# Reshaping a nanobody against a bacterial hydrolase

The binder covers a patch of loops and short helices on a bacterial MBL fold metallo-hydrolase, where greasy side chains sit among arginines and exposed backbone. All structures and outcomes here are computed, and none has experimental confirmation.

Target: MILETLEVGPLAVNCYVLGSRDGGEGVIIDPGDEPDEIMRVVKAHRLSGKIRYILATHGHFDHVGAAKRLKELTSAPFLIHKNDLELLDILEEQAGYFGCPEVEKPHVDRFVVDGDVISFDNIELRVAHTPGHSKGGVCYLTEDRVFVGDTLFAGSVGRTDFPGCSSEELANSIRSKLLSLGDGVKVYPGHGPTTTIGRERRSNPFLVGLRF

Starting nanobody: QVQLQESGGGLVQAGGSLRLSCAASGRTSSISLMGWFRKAPGKEREFVAAINWSDDIIYYADSVKGRFAFSRDNAKNTVYLQMNSLKPEDTAVYYCVAPGSGPDDSSPGKAQPYWGQGTQVTVSS

Predicted complex (target, then binder):
């Protein structure tokens, strides 16, 4: 499996480009900005014309800001959890607040829900609904990797101080959907370095007191 | 925001005792947990002990159970770690931590864990 990480935009969001193989099918997770750089990576792995889905972990502007342009460039559908539609409704205002007024709202082609399976070639991504940082936050899971957006980070968790957030929901999501995974499962967050479930179980101060 | 000040570290012989303190100041109403982690040279930072504010449940790492005792003084927003029967492997910098749910000026998507500056504990054999 091909996995490329790009840090994009002024908030340094991790965009993930997944491919089954060079010249195979692929997906793009959290295309926050810099659509031309994302497409350069897509083309370098010969995934042009074979991007099957554009996936969002959640609807904050820094994770979806290039989604409209990438739909045009790839003809791939854009998928998000329906509970983050209200974030998309305020996308341009939120981006303007952070000095990014060029962000345009993407049309949502399909909703994901908890337990969905998204496939490209022989690769399967399972969807886990993990609300707390947003109402529609999701993780995308393979056998040994999880793409968590802003639910879990190396040494931290998603902030929950905005309207529509819930620290209680976030803790429940991490406990039930992430800490149930094996210690060797690699965590690919929306910001910052990769980690593992085991490392965060042992050393993440936000996870103290969560039942295992 | 929240500031944490540790004290009570020092040099002690194996079998001895020390008492660490951590005083919290600032916007302490957002604190739901306070605790201690430690960092020894060449090792990753590890959990030691913590208390959950909402239910007063205290958590200990297995390596310190029965030797360390956690307590708090709510009037002073202060927690204490009584460390007894100290061993050379307890040598580390001990950090107080209070996980927050609020903004991090340097990481817009991340909650800010509030850390103290650390206090050195050295246990000689």
């Amino acid at each position: 499996m091909i996995l490329e990480t790009l840090e994009v935009g002024p908030l340094a969001v991790n965009c993930y480009v997944l491919g089954s193989r060079d010249g195979g099918e692929g997906v793009i997770i959290d295309p926050g900005d810099e659509p031309d750089e994302i497409m350069r990576v897509v083309k370098a792995h010969r995934l042009s014309g074979k991007i099957r889905y554009i996936l969002a972990t959640h609807g904050h502007f820094d994770h979806v800001g290039a989604a409209k342009r990438l739909k045009e460039l790839t003809s791939a559908p854009f998928l998000i959890h329906k509970n983050d539609l209200e974030l998309l409704d305020i996308l341009e205002e939120q981006a303007g607040y952070f000095g990014c007024p060029e962000v345009e709202k993407p049309h949502v082609d399909r909703f994901v829900v908890d337990g969905d399976v998204i496939s490209f070639d022989n690769i399967e991504l399972r969807v886990a609904h993990t609300p707390g940082h947003s109402k529609g936050g999701v993780c995308y899971l393979t056998e040994d990797r999880v793409f968590v957006g802003d639910t879990l980070f190396a040494g931290s968790v998603g902030r929950t101080d905005f309207p529509g957030c819930s620290s209680e929901e976030l803790a429940n999501s991490i406990r039930s959907k992430l800490l149930s995974l094996g210690d060797g499962v690699k965590v690919y967050p929306g910001h910052g370095p990769t980690t593992t479930i085991g490392r965060e179980r042992r050393s993440n101060p936000f996870l103290v007191g969560l039942r295992f | 925001q929240v500031q944490l000040q540790e004290s009570g570290g020092g040099l002690v012989q194996a079998g001895g005792s020390l008492r660490l303190s951590c005083a919290a100041s600032g916007r302490t109403s957002s604190i739901s947990l306070m605790g201690w982690f430690r960092k020894a040279p060449g090792k990753e930072r590890e959990f030691v002990a913590a208390i959950n504010w909402s239910d007063d449940i205290i958590y200990y790492a297995d390596s310190v159970k029965g030797r360390f005792a956690f307590s708090r003084d709510n009037a002073k927003n202060t927690v204490y770690l009584q460390m007894n029967s100290l061993k050379p492997e307890d040598t580390a910098v001990y950090y107080c931590v209070a996980p927050g749910s609020g903004p991090d000026d340097s990481s817009p998507g991340k909650a800010q864990p509030y850390w103290g500056q650390g206090t050195q504990v050295t246990v000689s054999s």

Numbering is sequential along each chain, not an antibody scheme. Each variant swaps binder residues in the parent sequence, the best design so far, and is compared with it.

## Variant 1

Problem: In CDR2, Tyr59 rests on target Val208 and Gly209; in CDR3, Lys110 lies against target Phe153 and His191. Is Tyr59→Thr + Lys110→Ile predicted to strengthen or weaken binding?

Solution: Predicted to weaken it, so the parent stays. Ile110 keeps the lysine's partners, but Thr59 only grazes target Val208. Losing the broad ring may be the cost.

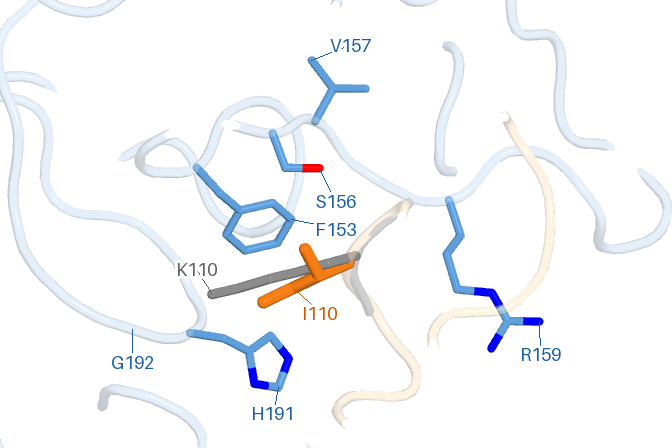
Lys110→Ile near target Phe153 and His191, with the old side chain gray, the new orange and target residues blue. Each close-up shows one of several predicted models, with close polar atoms joined by dashes; a bond that most other predictions lack is treated as absent in the text.

## Variant 2

Problem: Ala50 brushes target Val208, Gly100 brushes target Phe206, and Gly109 hydrogen-bonds backbone to backbone with target Arg159. What's the likely effect of Ala50→Asp + Gly100→Asp + Gly109→Phe?

Solution: Likely no real change; the parent stays. Phe109 keeps the bond and adds target Phe153 and His191, while both aspartates touch only lightly. Binder Leu33 loses target Val208, so gains and losses may cancel.

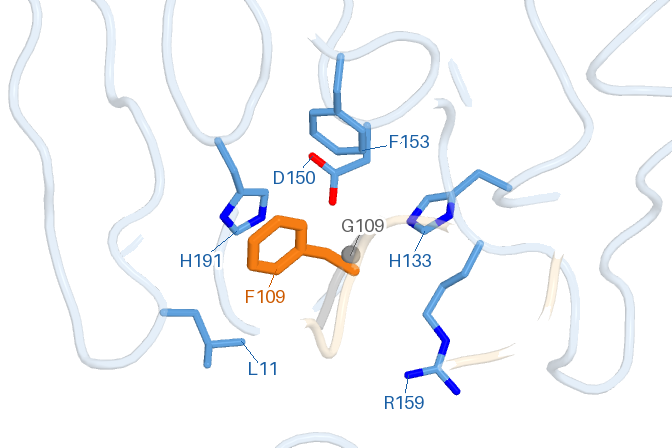
Gly109→Phe near target Phe153, Arg159 and His191.

## Variant 3

Problem: Gly102 skims target Asp161, and Gly109 bonds to target Arg159. Consider Gly102→Arg + Gly109→Asp. Does it raise, lower or preserve predicted binding?

Solution: It lowers predicted binding and is dropped. Arg102 finds no stable partner. Asp109 gains a hydrogen bond to target His191 but sits near target Asp62 and Asp150, where like charges probably repel.

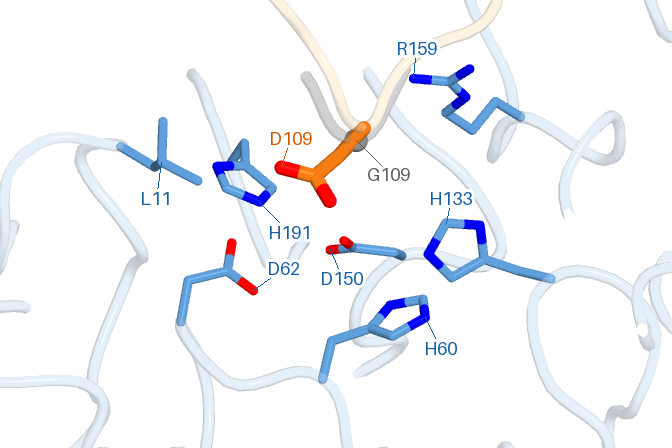
Gly109→Asp near target Asp62, Asp150 and His191.

## Variant 4

Problem: Asn52 has no lasting target contact, and Lys110 lies against target Phe153 and His191. Could Asn52→Glu + Lys110→Arg boost predicted affinity?

Solution: Yes, it likely does, and this becomes the parent. Arg110 contacts target Phe153 and Ser156 and hydrogen-bonds to the backbone of target Ala154, while Glu52 grazes target Gly209. Arginine's flat, hydrogen-donating tip plausibly suits this loop, though neither swap is tested alone.

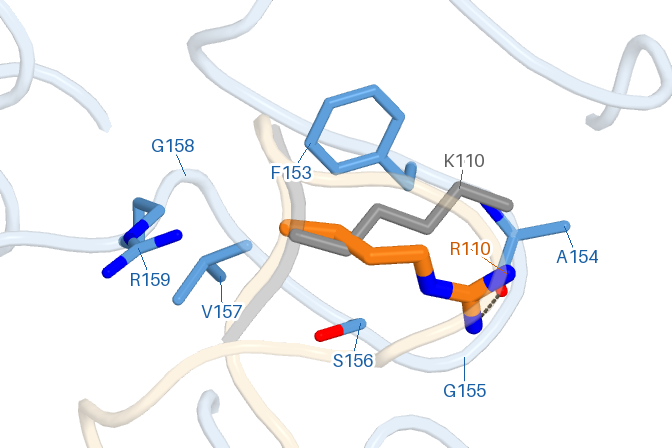
Lys110→Arg near target Phe153, Ala154 and Ser156.

## Variant 5

Problem: Val97 touches target Pro205, and Gly109 bonds to target Arg159. Ala111 bonds through its backbone to target Ser156 and Val157 and leans on target Val157 and Phe206. Is Val97→Tyr + Gly109→Trp + Ala111→Thr predicted to outperform the parent?

Solution: No, it is predicted to fall far short and is dropped. Trp109 reaches target Leu11, Phe153 and His191, but Thr111 trades packing against target Val157 for Arg159. Tyr97 keeps target Pro205, while binder Pro99 loses it. The added bulk may unsettle neighboring contacts.

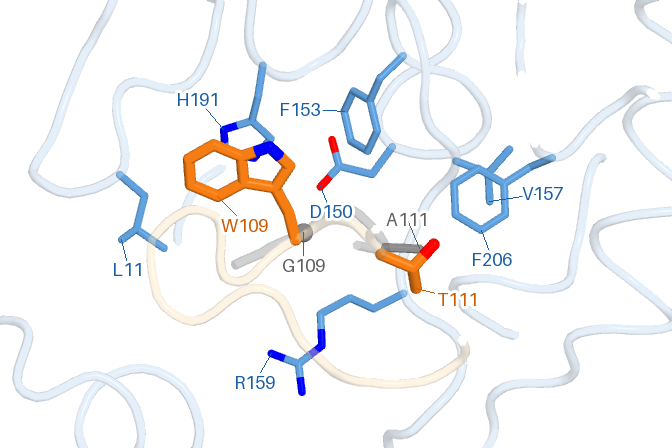
Gly109→Trp + Ala111→Thr near target Phe153, Val157 and Phe206.

## Variant 6

Problem: Tyr59 now covers target Val208, Gly209 and Phe212. Pro108 touches target Leu11 and Phe98, and its backbone bonds to target Arg159. Is Tyr59→Ile + Pro108→Leu predicted to strengthen or weaken binding?

Solution: Predicted to weaken it; the parent stays. Leu108 adds target Phe61 but loses the hydrogen bond, and Ile59 makes only glancing contact. Either loss could outweigh the extra greasy contact.

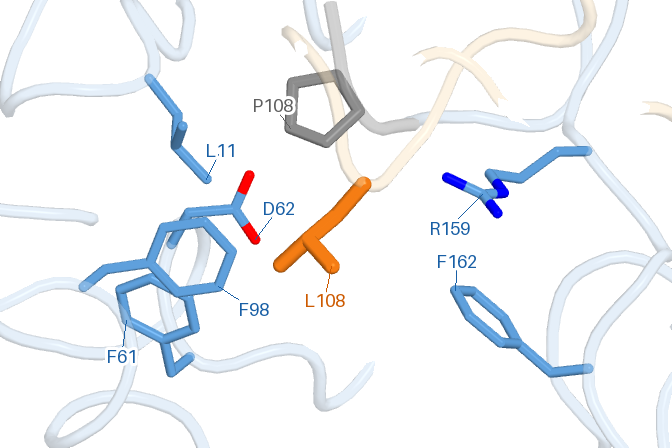
Pro108→Leu near target Leu11, Phe61 and Phe98.

## Variant 7

Problem: Tyr59 covers the target's Val208 loop, Pro108 touches target Leu11 and Phe98, and Gly109 bonds to target Arg159. What's the likely effect of Tyr59→Ser + Pro108→Ser + Gly109→Ser?

Solution: Likely a large loss in binding, so it is dropped. Ser59 retains only target Phe212, and Ser108 loses its nonpolar partners. Ser109 adds hydrogen bonds to target Asp150 and His191, which apparently cannot replace the packing.

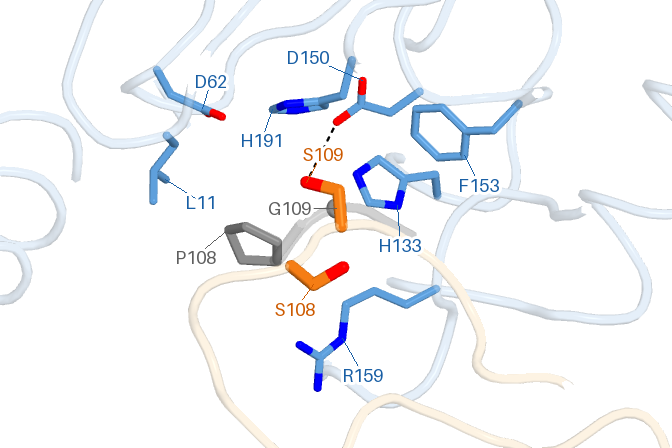
Pro108→Ser + Gly109→Ser near target Leu11, Asp150 and His191.

## Variant 8

Problem: Tyr59 lies over the target's Val208 loop, and Pro108 meets target Leu11, Phe98 and Arg159. Does Tyr59→Thr + Pro108→Phe raise, lower or preserve predicted binding?

Solution: It sharply lowers predicted binding; the parent stays. Thr59 has no lasting contact. Phe108 keeps target Leu11 and Phe98 but loses the bond to Arg159, so the new ring seems to offer little compensation.

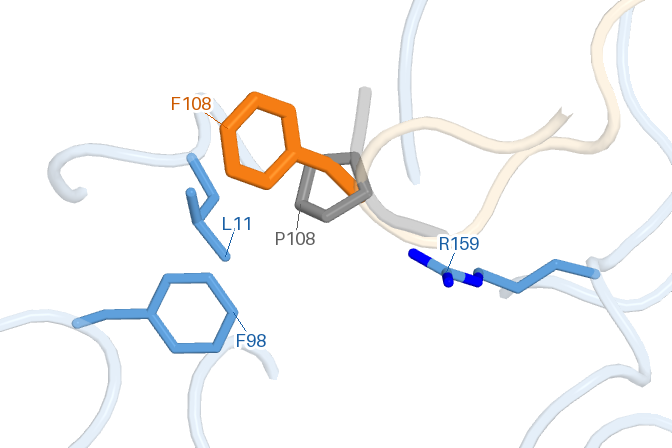
Pro108→Phe near target Leu11, Phe98 and Arg159.

## Variant 9

Problem: Ile57 has no stable partner, Gly100 skims target Phe206, and Ala111 sits against target Val157 and Phe206. Could Ile57→Thr + Gly100→Ser + Ala111→Leu boost predicted affinity?

Solution: Yes, a gain is predicted, making this the parent. Leu111 keeps alanine's partners and backbone bonds, Thr57 grazes target Arg211, and Ser100 makes no lasting contact. Leucine may fill the greasy site better, but the whole binder also shifts, leaving the cause uncertain.

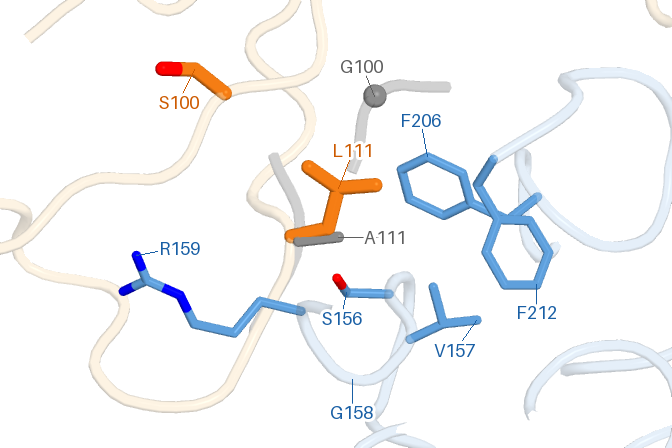
Ala111→Leu + Gly100→Ser near target Val157 and Phe206.

## Variant 10

Problem: In CDR3, Ser106 has no lasting contact, Gln112 brushes target Ser156, and Pro113 rests on target Pro205 and Phe206. Is Ser106→Asp + Gln112→Lys + Pro113→Ala predicted to outperform the parent?

Solution: Yes, it is predicted to do better and becomes the parent. Local contacts don't explain why: Asp106 finds no partner, Lys112 grazes target Phe206, and Ala113 keeps only Phe206. A shift in pose may help, bringing framework Phe37 against target Ser203 and Glu44 against target Arg199, and giving framework Phe47 a backbone bond with target Arg202.

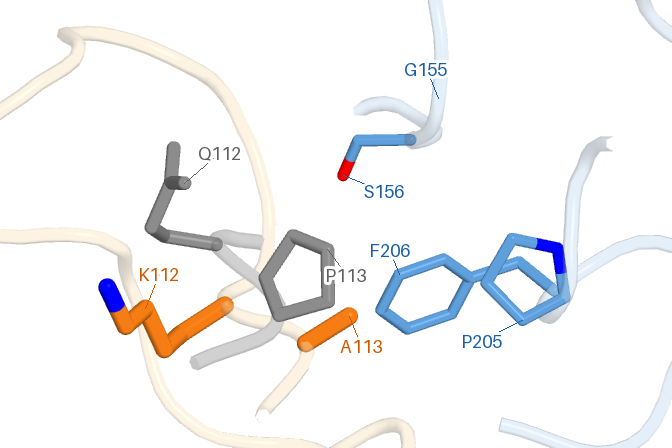
Gln112→Lys + Pro113→Ala near target Ser156, Pro205 and Phe206.

## Variant 11

Problem: In CDR1, Leu33 touches target Val208; in CDR3, Pro99 rests on target Pro205 and Phe206. Is Leu33→Phe + Pro99→Gly predicted to strengthen or weaken binding?

Solution: Predicted to weaken it, so it is dropped. Phe33 moves onto target Pro205 and Phe206, Gly99 merely grazes Phe206, and the framework's backbone bond to target Arg202 disappears. Removing proline may cost both packing and loop rigidity.

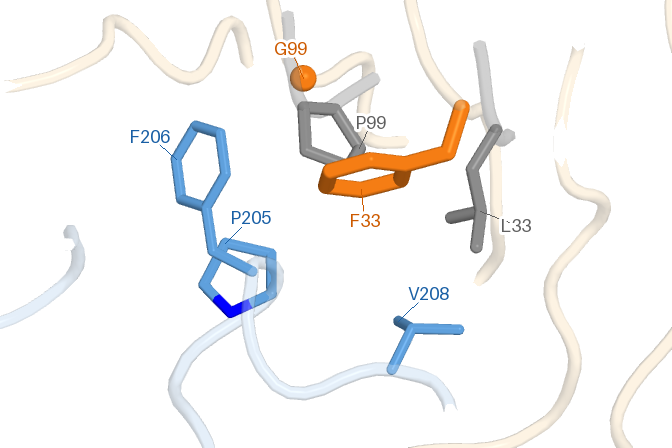
Leu33→Phe + Pro99→Gly near target Pro205, Phe206 and Val208.

## Variant 12

Problem: Leu33 and Tyr59 both contact target Val208, and Gly109 bonds to target Arg159. What's the likely effect of Leu33→Val + Tyr59→Lys + Gly109→Thr?

Solution: Likely a steep loss in binding; the parent stays. Val33 and Lys59 both let go of target Val208. Thr109 touches target His191 but forfeits the backbone bond, and binder Pro108 leaves target Leu11. Separate anchors seem to loosen together.

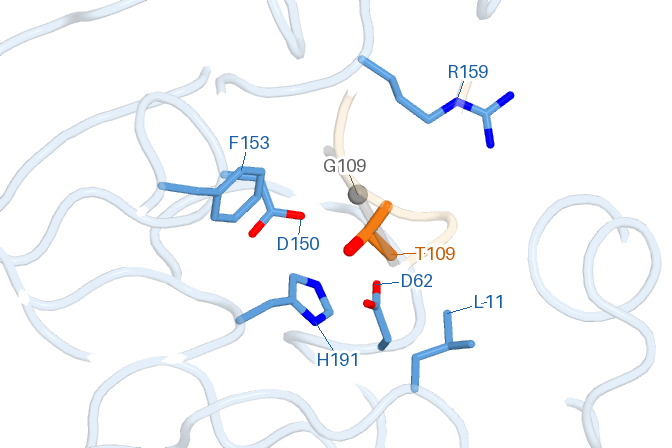
Gly109→Thr near target Leu11, Arg159 and His191.

## Variant 13

Problem: Leu33 touches target Val208, Asp55 in CDR2 now forms a salt bridge with target Arg211, and Val97 meets target Pro205. Does Leu33→His + Asp55→Tyr + Val97→Met raise, lower or preserve predicted binding?

Solution: It greatly lowers predicted binding and is dropped. His33 bonds to the backbone of target Val208 and Arg211, and Met97 keeps target Pro205. Tyr55 lies against target Arg211 but cannot pair with its charge, a plausible cost.

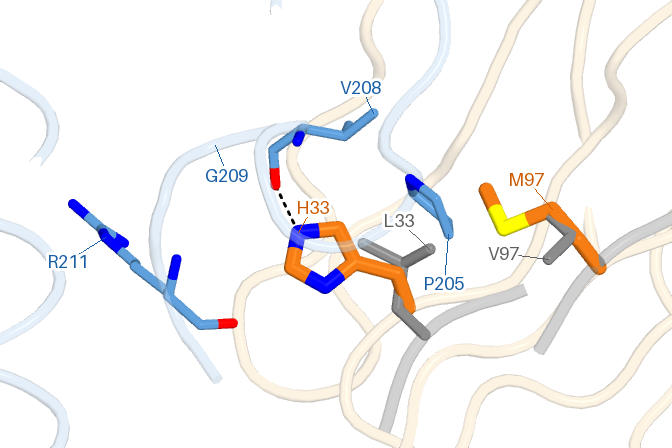
Leu33→His + Val97→Met near target Pro205, Val208 and Arg211.

## Variant 14

Problem: Glu52 now makes a salt bridge with target Arg211, Tyr59 covers target Val208 and Gly209, and Pro108 touches target Leu11. Could Glu52→Lys + Tyr59→Phe + Pro108→Ile boost predicted affinity?

Solution: No, it likely reduces it; the parent stays. Phe59 keeps the tyrosine's partners and Ile108 adds target Phe98, but Lys52 loses contact. Reversing the charge beside an arginine is the likeliest cause.

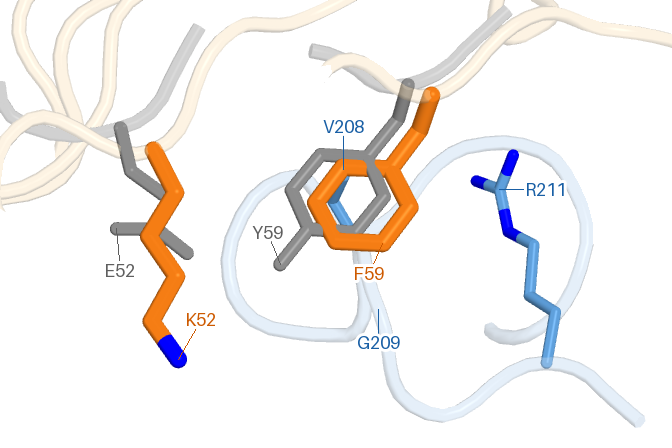
Glu52→Lys + Tyr59→Phe near target Val208, Gly209 and Arg211.

## Variant 15

Problem: Pro99 rests on target Pro205 and Phe206, and Gly109 bonds to target Arg159. Leu111 now nestles among target Val157, Arg159, Phe206 and Phe212. Is Pro99→Met + Gly109→His + Leu111→Tyr predicted to outperform the parent?

Solution: No, it is predicted to do far worse and is dropped. His109 adds target Phe153 and His191, but Met99 loses target Pro205. Tyr111 bonds to target Thr160 while giving up Phe212 and the backbone bond with Val157, suggesting that it fits the site poorly.

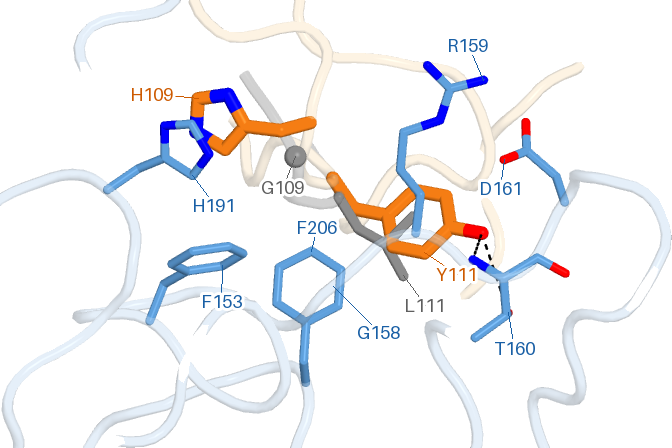
Gly109→His + Leu111→Tyr near target Phe153, Thr160 and Phe206.

## What this target wants from a binder

The best design is variant 10, which also carries the swaps of variants 4 and 9. Its interface is modelled with confidence, and its predicted binding far exceeds that of the start.

Final nanobody: QVQLQESGGGLVQAGGSLRLSCAASGRTSSISLMGWFRKAPGKEREFVAAIEWSDDTIYYADSVKGRFAFSRDNAKNTVYLQMNSLKPEDTAVYYCVAPSSGPDDDSPGRLKAYWGQGTQVTVSS

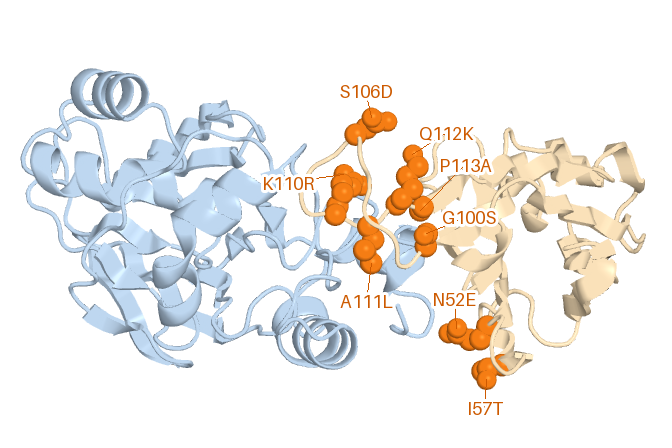
The final complex, with the target pale blue, the binder pale orange and changed side chains as orange spheres.

Swaps always come in groups, so single-position preferences are inferences. The predictions favor a CDR3 whose backbone, at Gly109 and Leu111, bonds to target Ser156, Val157 and Arg159. They favor arginine at binder position 110, beside target Phe153, and a medium-sized aliphatic side chain at 111, against target Val157 and Phe206.

They also favor nonpolar cover for target Pro205, Phe206 and Val208, supplied by binder Leu33, Phe37, Phe47, Tyr59, Val97, Pro99, Ala113 and Trp115. Acidic side chains suit the nearby arginines: binder Glu44 pairs with target Arg202, and binder Glu52 and Asp55 with target Arg211.

The predictions argue against removing the acids at binder positions 52 and 55, or placing one at 109 near the target's aspartates. Every variant replacing binder Leu33, Tyr59, Val97, Pro99 or Pro108 fares worse, and among the replacements for Gly109 only phenylalanine appears in a variant that holds level. Avoid giving up established packing or backbone bonds merely to add contacts elsewhere.